# Side-chain substitutions in an antibody Fv against a DUF4348 protein

The target is a DUF4348 domain-containing protein from Flavobacterium.

Target sequence (residues cited without a prefix): MKKYFLMFFVLIASLSSASYAQNTKTTVEDFNIFFDKFNSDSKFQVSRVIFPLKYQVNNEDFELTDYTMSKDKYKVLTLNRKSDEKYLKRTLSIKKHKATLQQRGLDNGIYVDYIFELKDNKWFLKTWIDQST

Starting Fv (heavy chain H: and light chain L:, each numbered sequentially): VH: EVQLQESGPSLVKPSQTLSLTCSVTGDSTLFFISSWIRKFPGNKLEYMGYIKFWVVTYYHPSLKSRISITRDTSKNQHYLQLSSVTTEDTATYYCANDFIGYWGEGTLVTVSA VL: DIVLTQSPATLSVTPGDSVSLSCRASQSVSKYLHWYQQKSHESPRLLIKYATKRYSGIPSRFSGSGSGTDFTLSINSVETEDFGMYFCQQDRKSPFTFGGGTKLEIK

Structure prediction before any mutation:
């Protein structure tokens, strides 16, 4: 009788500790799942951009100039369209807190880096750097 | 694949605004650098300006006070407006996109009283 | 302004000849020099980007060379469809400028 009650209390305590550890587990959003939804759902895309959006574009003298964009001027991106691969190559680099999508023209001047940031376990479009010529 | 066609008036009077449309057709929906170039009588070429995806523009310094390049991505079109034209603006006007390697067919605009 | 001087103004050749077209810049444009072709009754098309990079679909008989101020477009064994105007263009420094062109014509 007492032996089984003591084992029962130890088992409950162990289950409570495991349950606590599970409740503190951090879930990091997978970039590829995020990226697919980002490119297919315009409302979701806009929710994952911080406005005013800051970005850089080279000027006619190859000097990077800073710009900002309000939400009402934002144009929805599609950064995974396969038909575009006739004209450009995409290279995706995913790191712990940063992802970079490079777009490079095959026989043209497209040269853009899209930079994503992991913030509070969710991916956001942070900025881009457009050096297209 | 991707094709460009200029459209607009062939004759414009001095002091008026020249307005041209470039229509882009084909299988590309890429946002890209869209350009306007003109060829004067005597075969001299001038790069008038461009518009990048995010409506960032470049204009030739001599045109900066009277040129506007704009875009409507829902129509796959970009536009040239050149105000206060003179007979010196008589030229063949071309639109071009950076990634297709071809210009449009060109449209002759004559500025004459 | 950066002036691009193309020479010769006219080049008369027989099909099968190999030719070189010159473009000289008044100041360095690094590699930001591009070559275009315009055949009679056709739209201009890009041949060479960034001095040496042949554009997609351009025949291998076309090649570009040079850097800085002196650039060359070479056509190895000219074909009848190659006759027309050739011009260079720089986009290194505003204002972007074109050369005056070279006419390639049949002898």
């Amino acid at each position: 009788m007492k032996k089984y009650f003591l084992m029962f209390f130890v088992l409950i305590a162990s289950l409570s500790s495991a349950s606590y550890a599970q409740n503190t587990k951090t879930t990091v959003e997978d970039f590829n799942i995020f990226f697919d939804k980002f490119n297919s759902d315009s409302k979701f895309q806009v929710s994952r951009v911080i406005f005013p959006l800051k970005y850089q574009v080279n000027n006619e003298d190859f000097e990077l100039t800073d710009y900002t964009m309000s939400k009402d001027k934002y144009k929805v991106l599609t950064l995974n369209r396969k038909s575009d691969e006739k004209y450009l190559k995409r290279t995706l680099s995913i790191k712990k807190h940063k992802a970079t999508l490079q777009q490079r023209g095959l026989d043209n001047g497209i040269y853009v880096d899209y930079i994503f940031e992991l913030k509070d376990n969710k991916w956001f479009l942070k900025t881009w750097i457009d050096q297209s010529t | 694949e991707v094709q460009l066609q200029e459209s607009g008036p062939s004759l414009v009077k001095p002091s008026q605004t020249l307005s041209l449309t470039c229509s882009v057709t084909g299988d590309s929906t890429l946002f890209f650098i869209s350009s306007w170039i003109r060829k004067f009588p005597g075969n001299k070429l001038e790069y008038m300006g461009y518009i990048k995806f995010w409506v960032v523009t470049y204009y030739h310094p001599s045109l900066k006070s009277r040129i506007s390049i704009t875009r409507d991505t829902s129509k796959n079109q970009h536009y040239l407006q050149l105000s206060s034209v003179t007979t010196e603006d008589t030229a063949t006007y071309y639109c071009a996109n950076d990634f297709i390697g071809y210009w449009g067919e060109g449209t002759l605009v004559t500025v004459s009283a | 302004d950066i002036v691009l001087t193309q020479s010769p103004a006219t080049l008369s050749v027989t099909p099968g000849d190999s030719v070189s077209l010159s473009c000289r810049a008044s100041q360095s444009v690094s590699k930001y020099l591009h070559w275009y072709q315009q055949k009679s009754h056709e739209s201009p098309r890009l041949l060479i980007k960034y001095a040496t990079k042949r554009y997609s679909g351009i025949p291998s008989r076309f090649s570009g060379s040079g850097s800085g101020t002196d650039f060359t477009l070479s056509i190895n064994s000219v074909e009848t469809e190659d006759f027309g105007m050739y011009f260079c263009q720089q986009d290194r420094k505003s204002p972007f400028t074109f050369g005056g062109g070279t006419k390639l014509e049949i002898k």

Every structure and effect described here comes from a computed prediction of the interface, not from measurement.

## H:L30V, H:F53I, H:V56I and L:D91Y

Combining H:L30V, H:F53I, H:V56I and L:D91Y gives a poorer predicted binder than the starting Fv, which remains the template for further substitutions. The shorter H:V30 keeps D84 but loses Y87, and H:I53 trades L77 for W128. H:I56 adds Y55, while L:Y91 rests against F62. However, the Fv shifts, and H:K52 loses hydrogen bonds to N58 and the S132 backbone. These losses may outweigh the new packing, though no single substitution can be blamed.

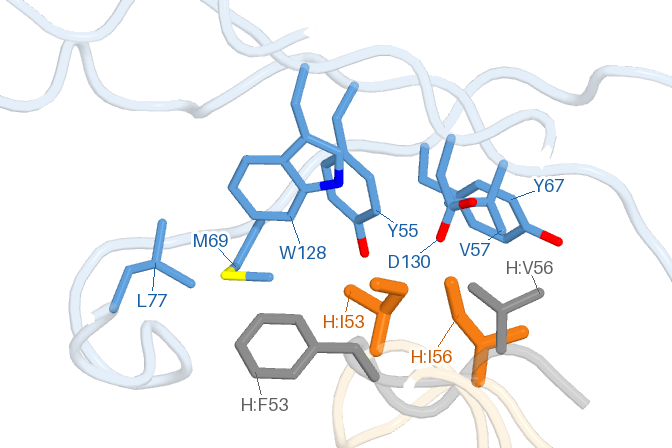
H:V56I and H:F53I are shown with Y55, V57, Y67, L77 and W128, with old side chains gray, new ones orange and target residues blue. Each close-up shows one of several predicted models, with close polar atoms joined by dashes; the text goes by what most predictions agree on, which may be fewer bonds.

## H:V56M

On its own, H:V56M underperforms in silico and is dropped. Methionine meets V57 and Y67 just as valine does, but its CDR-H2 neighbours rearrange: H:F53 moves from L77 to D130, and H:K52 again loses a hydrogen bond to N58. A compact side chain here may help seat the loop.

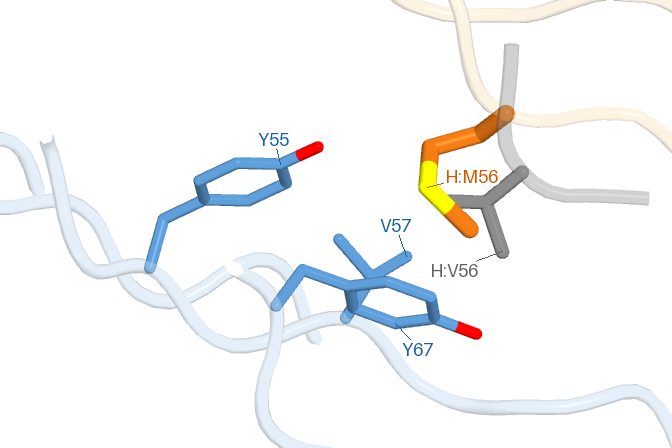
H:V56M is shown beside Y55, V57 and Y67.

## H:L30T and L:F96N

The pair H:L30T and L:F96N is predicted to be tolerated, with no gain to carry forward. H:T30 gives up the leucine's contacts with D84 and Y87 and only grazes V76 and L77. L:N96 loses the phenylalanine's contact with E60. Neither hydrophobic side chain therefore seems essential.

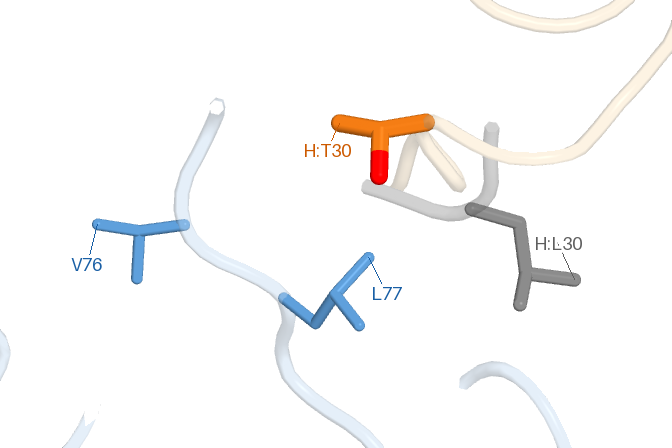
H:L30T appears near V76 and L77, with the old binder overlaid on the new pose.

## H:K52N

H:K52N is predicted to diminish binding sharply. In the template, this CDR-H2 lysine lies along V57 and hydrogen-bonds to the N58 side chain and the backbones of N58 and S132. With asparagine, the Fv cannot be placed reliably. The short, neutral amide probably cannot span these two target segments as the long, charged lysine does. Lysine stays.

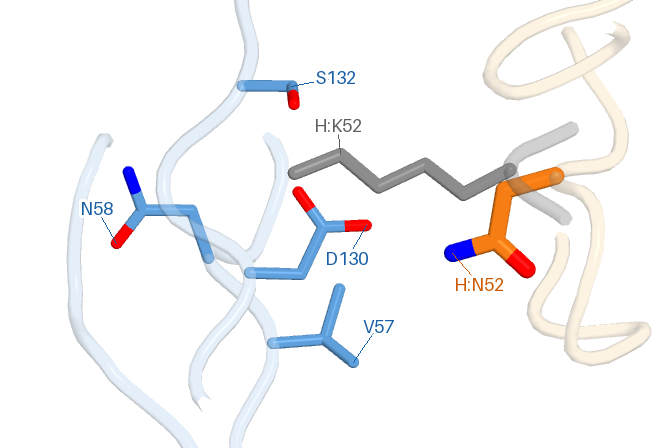
H:K52N is shown among V57, N58, D130 and S132.

## H:D27Q and L:Y32M

With H:D27Q and L:Y32M, the modelled interface deteriorates, so neither is kept. The CDR-H1 aspartate forms a salt bridge with K86 on a target helix, whereas neutral glutamine finds no lasting partner. L:M32 preserves the tyrosine's contact with F62. The missing charge pair is a plausible cause, although losing the aromatic ring may also matter.

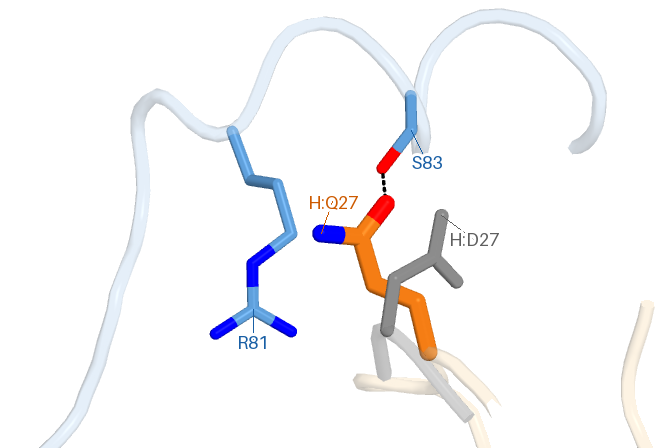
H:D27Q appears with R81 and S83, with the old binder superimposed on the new pose.

## H:F32P and L:K53T

The mutant carrying H:F32P and L:K53T outperforms the template in silico and replaces it. Neither original residue engages the target consistently, nor does L:T53, and H:P32 merely brushes I110 and S132. The larger changes lie in CDR-H2, where H:F53 leaves L77 for W128 and D130, and H:W54 loses Y55 but gains a hydrogen bond to the K73 backbone. Proline may act indirectly by shaping the adjacent CDR-H1, but its effect is not isolated.

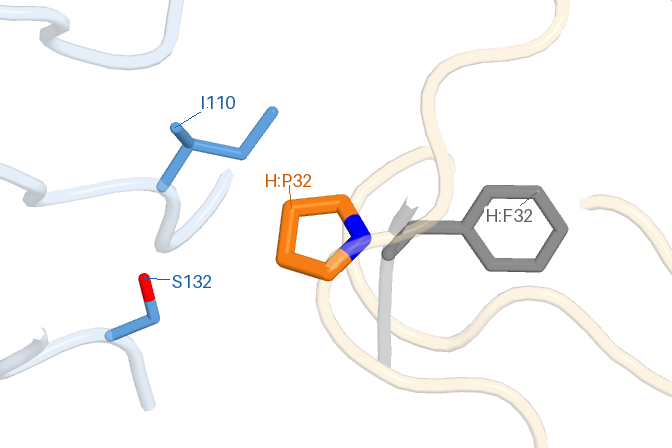
H:F32P is shown next to I110 and S132.

## H:K52Y and H:F53Y

Together, H:K52Y and H:F53Y are predicted to be severely damaging, and both are discarded. No dependable arrangement of the complex emerges, so the new contacts are unknown. The substitutions remove the lysine linking N58 to S132 and add a hydroxyl to the ring lying against W128 and D130. Given the result for H:K52N, losing the lysine could be explanation enough.

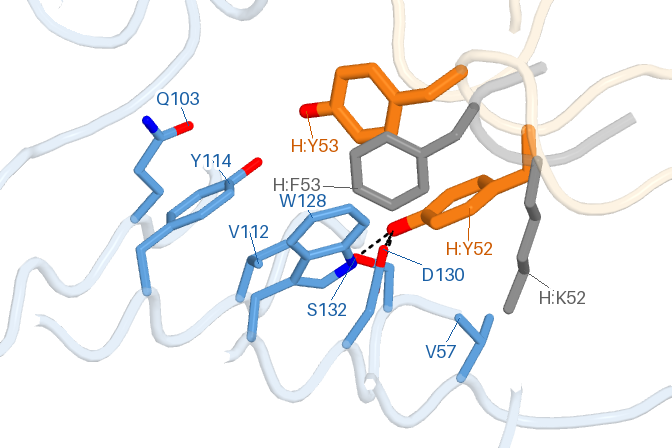
H:K52Y and H:F53Y are drawn with V57, V112, W128, D130 and S132.

## H:S28F

H:S28F leaves predicted binding essentially unchanged, and the template keeps serine. At this stage the serine has no consistent partner, while phenylalanine reaches Y87. An extra aromatic contact on this helix is apparently not sufficient for a gain.

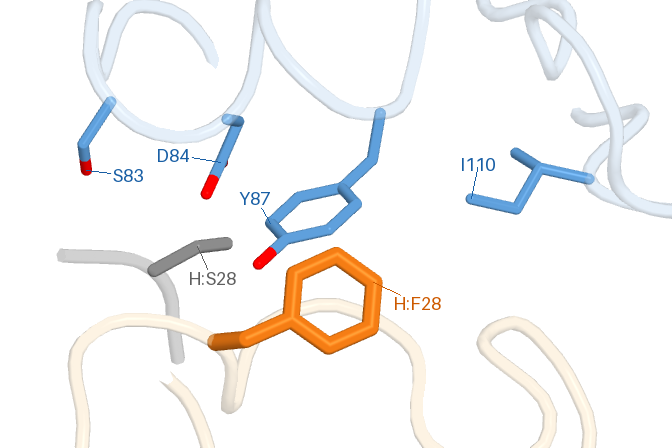
H:S28F is shown with S83, D84, Y87 and I110.

## L:F96R

L:F96R is predicted to boost binding and enters the template. The CDR-L3 phenylalanine lies against E60, whereas arginine makes no persistent contact. Elsewhere, H:Y50 gains a hydrogen bond to E60 and H:F31 meets Y87, while H:K52 loses its bond to the N58 backbone. A positive charge may suit the acidic loop around E60, but no direct salt bridge explains the result.

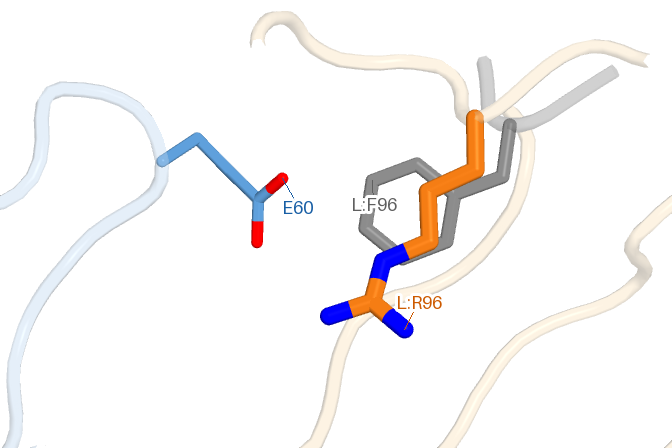
L:F96R is shown near E60.

## H:Y58F, H:D98T, H:F99L and L:S94G

With H:Y58F, H:D98T, H:F99L and L:S94G, the modelled interface improves, and all four pass into the template. H:F58 extends the tyrosine's contact with E60 to V57 and N59. In CDR-H3, H:L99 retains G109, I110 and S132 while exchanging N108 for T133. H:T98 loses a marginal contact with T133, and L:G94 keeps only a trace of the serine's contact with E60. Leucine may fit these loops better, and removing a negative charge may help, but the contributions cannot be separated here.

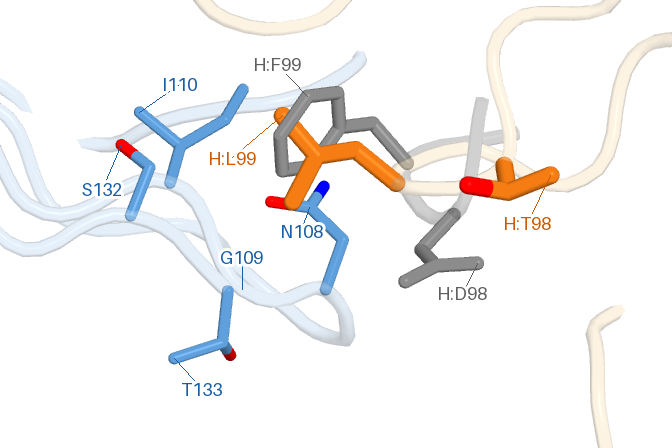
H:F99L and H:D98T are drawn with N108, G109, I110, S132 and T133.

## H:L30K, H:W54F, H:I100K and L:R96K

The combination of H:L30K, H:W54F, H:I100K and L:R96K is a far poorer predicted binder and is set aside. H:W54 nestles among M69, Y74, K75, L77 and W128 and hydrogen-bonds to the K73 backbone. Phenylalanine, smaller and lacking the indole NH, only skims M69. H:K100 loses the isoleucine's contacts with Y87 and N108, although H:K30 reaches Y87, and L:K96 remains peripheral. H:D27 also switches from K86 to R81. Losing hydrophobic packing in two loops probably contributes to the decline.

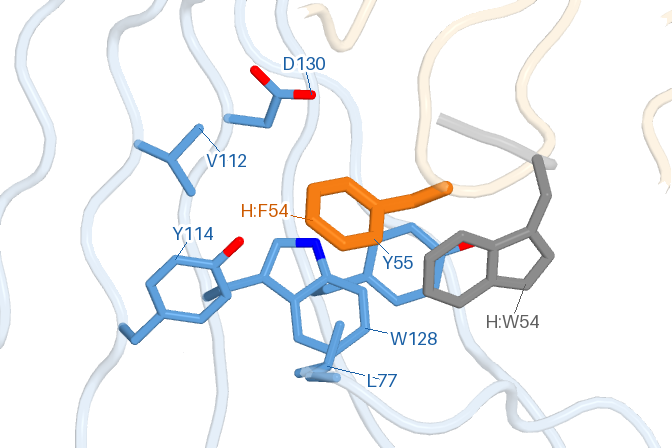
H:W54F appears with Y55, L77, Y114 and W128, with the old binder overlaid on the new pose.

## H:F58Y

The reversion H:F58Y is neutral in silico, so phenylalanine stays. Tyrosine keeps N59 and E60 and exchanges the V57 contact for a hydrogen bond to the N58 backbone. Either ring seems adequate, suggesting that the earlier gain owes more to the substitutions accompanying H:Y58F.

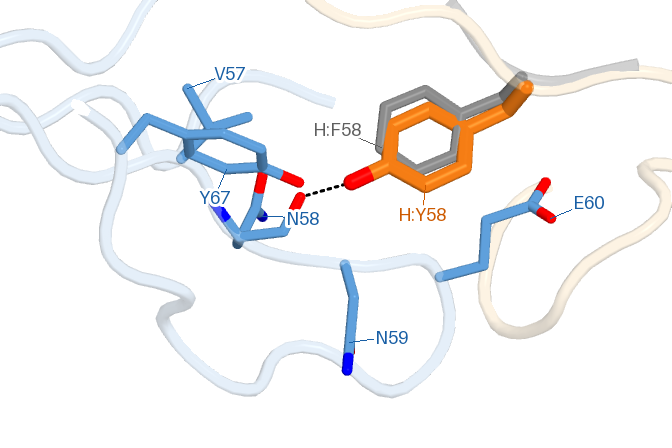
H:F58Y is shown beside V57, N58, N59 and E60.

## L:K49R and L:K93D

The mutant with L:K49R and L:K93D roughly matches the template in silico and is not adopted. The framework arginine turns fleeting contacts into packing against N108 and a hydrogen bond to the D107 backbone. L:D93, however, puts a negative charge near D61, where lysine offered a positive one. The two effects may cancel, or both may be small.

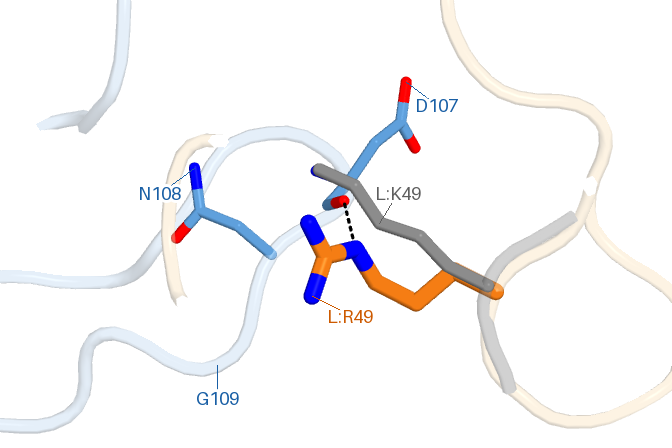
L:K49R is shown with D107, N108 and G109.

## H:S28M, H:T29S, H:P32K and H:L99M

Introducing H:S28M, H:T29S, H:P32K and H:L99M is predicted to diminish binding, and the template stands. H:K32 leaves the proline's partner S132 to hydrogen-bond with Q103 and Y114, and H:M99 gains a main-chain hydrogen bond with G109. Against this, H:M28 loses the backbone bond to R81, H:S29 releases D84, H:D27 trades K86 for R81, and H:F31 leaves Y87 and I110. The new bonds apparently fail to compensate for a rearranged CDR-H1.

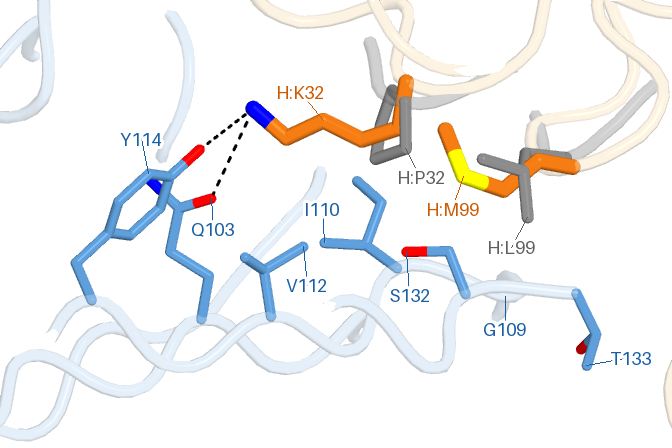
H:L99M and H:P32K are drawn with Q103, G109, I110, Y114 and S132.

## H:S28D and L:R92F

H:S28D with L:R92F is predicted to be tolerated but brings no advantage, so neither is retained. Aspartate replaces the serine's backbone hydrogen bond to R81 with a salt bridge, and L:F92 lies against F62 as the arginine does. Both positions keep their partners, which may explain the even outcome.

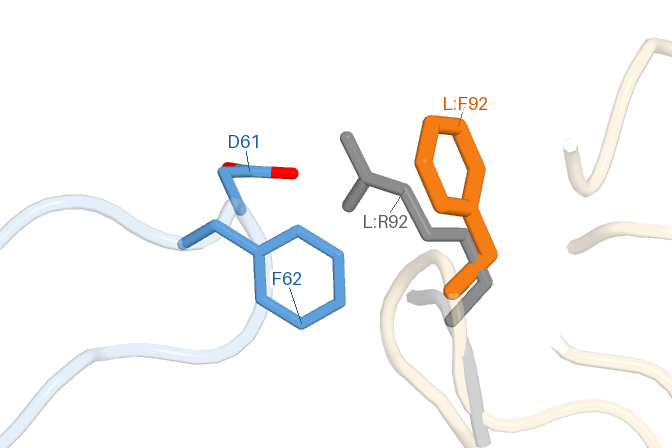
L:R92F is shown beside D61 and F62.

## H:W54D

H:W54D underperforms the template in silico and is not kept. Aspartate retains only a glancing contact with K75, giving up M69, Y74, L77, W128 and the bond to the K73 backbone. CDR-H1 also loses its hydrogen bonds to R81 and D84, and H:D27 moves from K86 to R81. A small, charged side chain seems ill suited to this largely hydrophobic site.

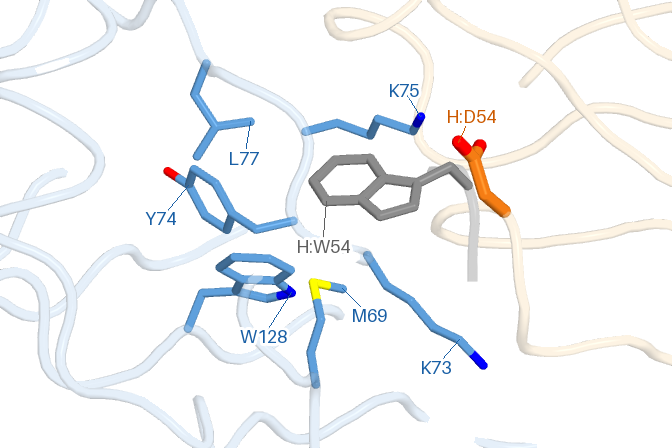
H:W54D is shown among M69, K73, Y74, K75, L77 and W128.

## The final design

The best design carries H:F32P, H:Y58F, H:D98T, H:F99L, L:K53T, L:S94G and L:F96R. It is a far better predicted binder than the starting Fv, and its interface is modelled with confidence.

Final sequence: VH: EVQLQESGPSLVKPSQTLSLTCSVTGDSTLFPISSWIRKFPGNKLEYMGYIKFWVVTFYHPSLKSRISITRDTSKNQHYLQLSSVTTEDTATYYCANTLIGYWGEGTLVTVSA VL: DIVLTQSPATLSVTPGDSVSLSCRASQSVSKYLHWYQQKSHESPRLLIKYATTRYSGIPSRFSGSGSGTDFTLSINSVETEDFGMYFCQQDRKGPRTFGGGTKLEIK

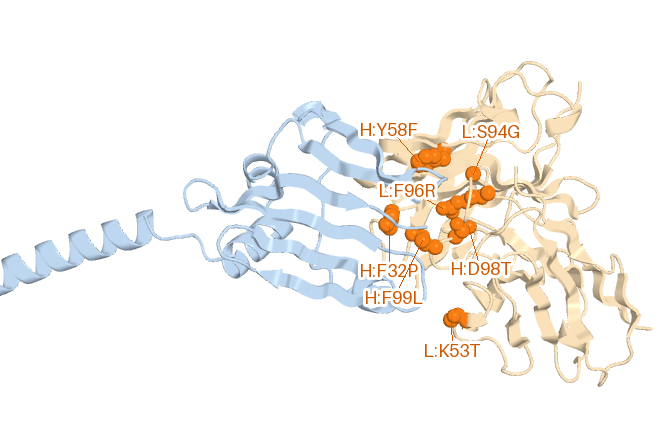
The whole final complex is shown with the target pale blue, the binder pale orange and the side chains that differ from the start as orange spheres.

## What the target asks of a binder

The predictions favor an interface anchored by CDR-H2. The clearest preference is for lysine at H:52, which in the final model links N58, D130 and S132. Tryptophan at H:54 covers the hydrophobic patch around M69, L77 and W128. Compact valine is favored at H:56, and either phenylalanine or tyrosine serves at H:58.

Support for the surrounding positions comes mainly from combined substitutions. It favors aspartate at H:27 facing K86, threonine at H:29 facing D84, proline at H:32, and phenylalanine at H:53 against W128. Aliphatic residues at H:99 and H:100 suit the surface around I110 and Y87. On the light chain, a single substitution shows that arginine is preferred to phenylalanine at L:96, near E60, perhaps through an indirect effect.

The predictions argue against replacing H:K52, shrinking H:W54 or enlarging H:V56, and against adding contacts at the cost of those that already hold CDR-H1 and CDR-H2 in place.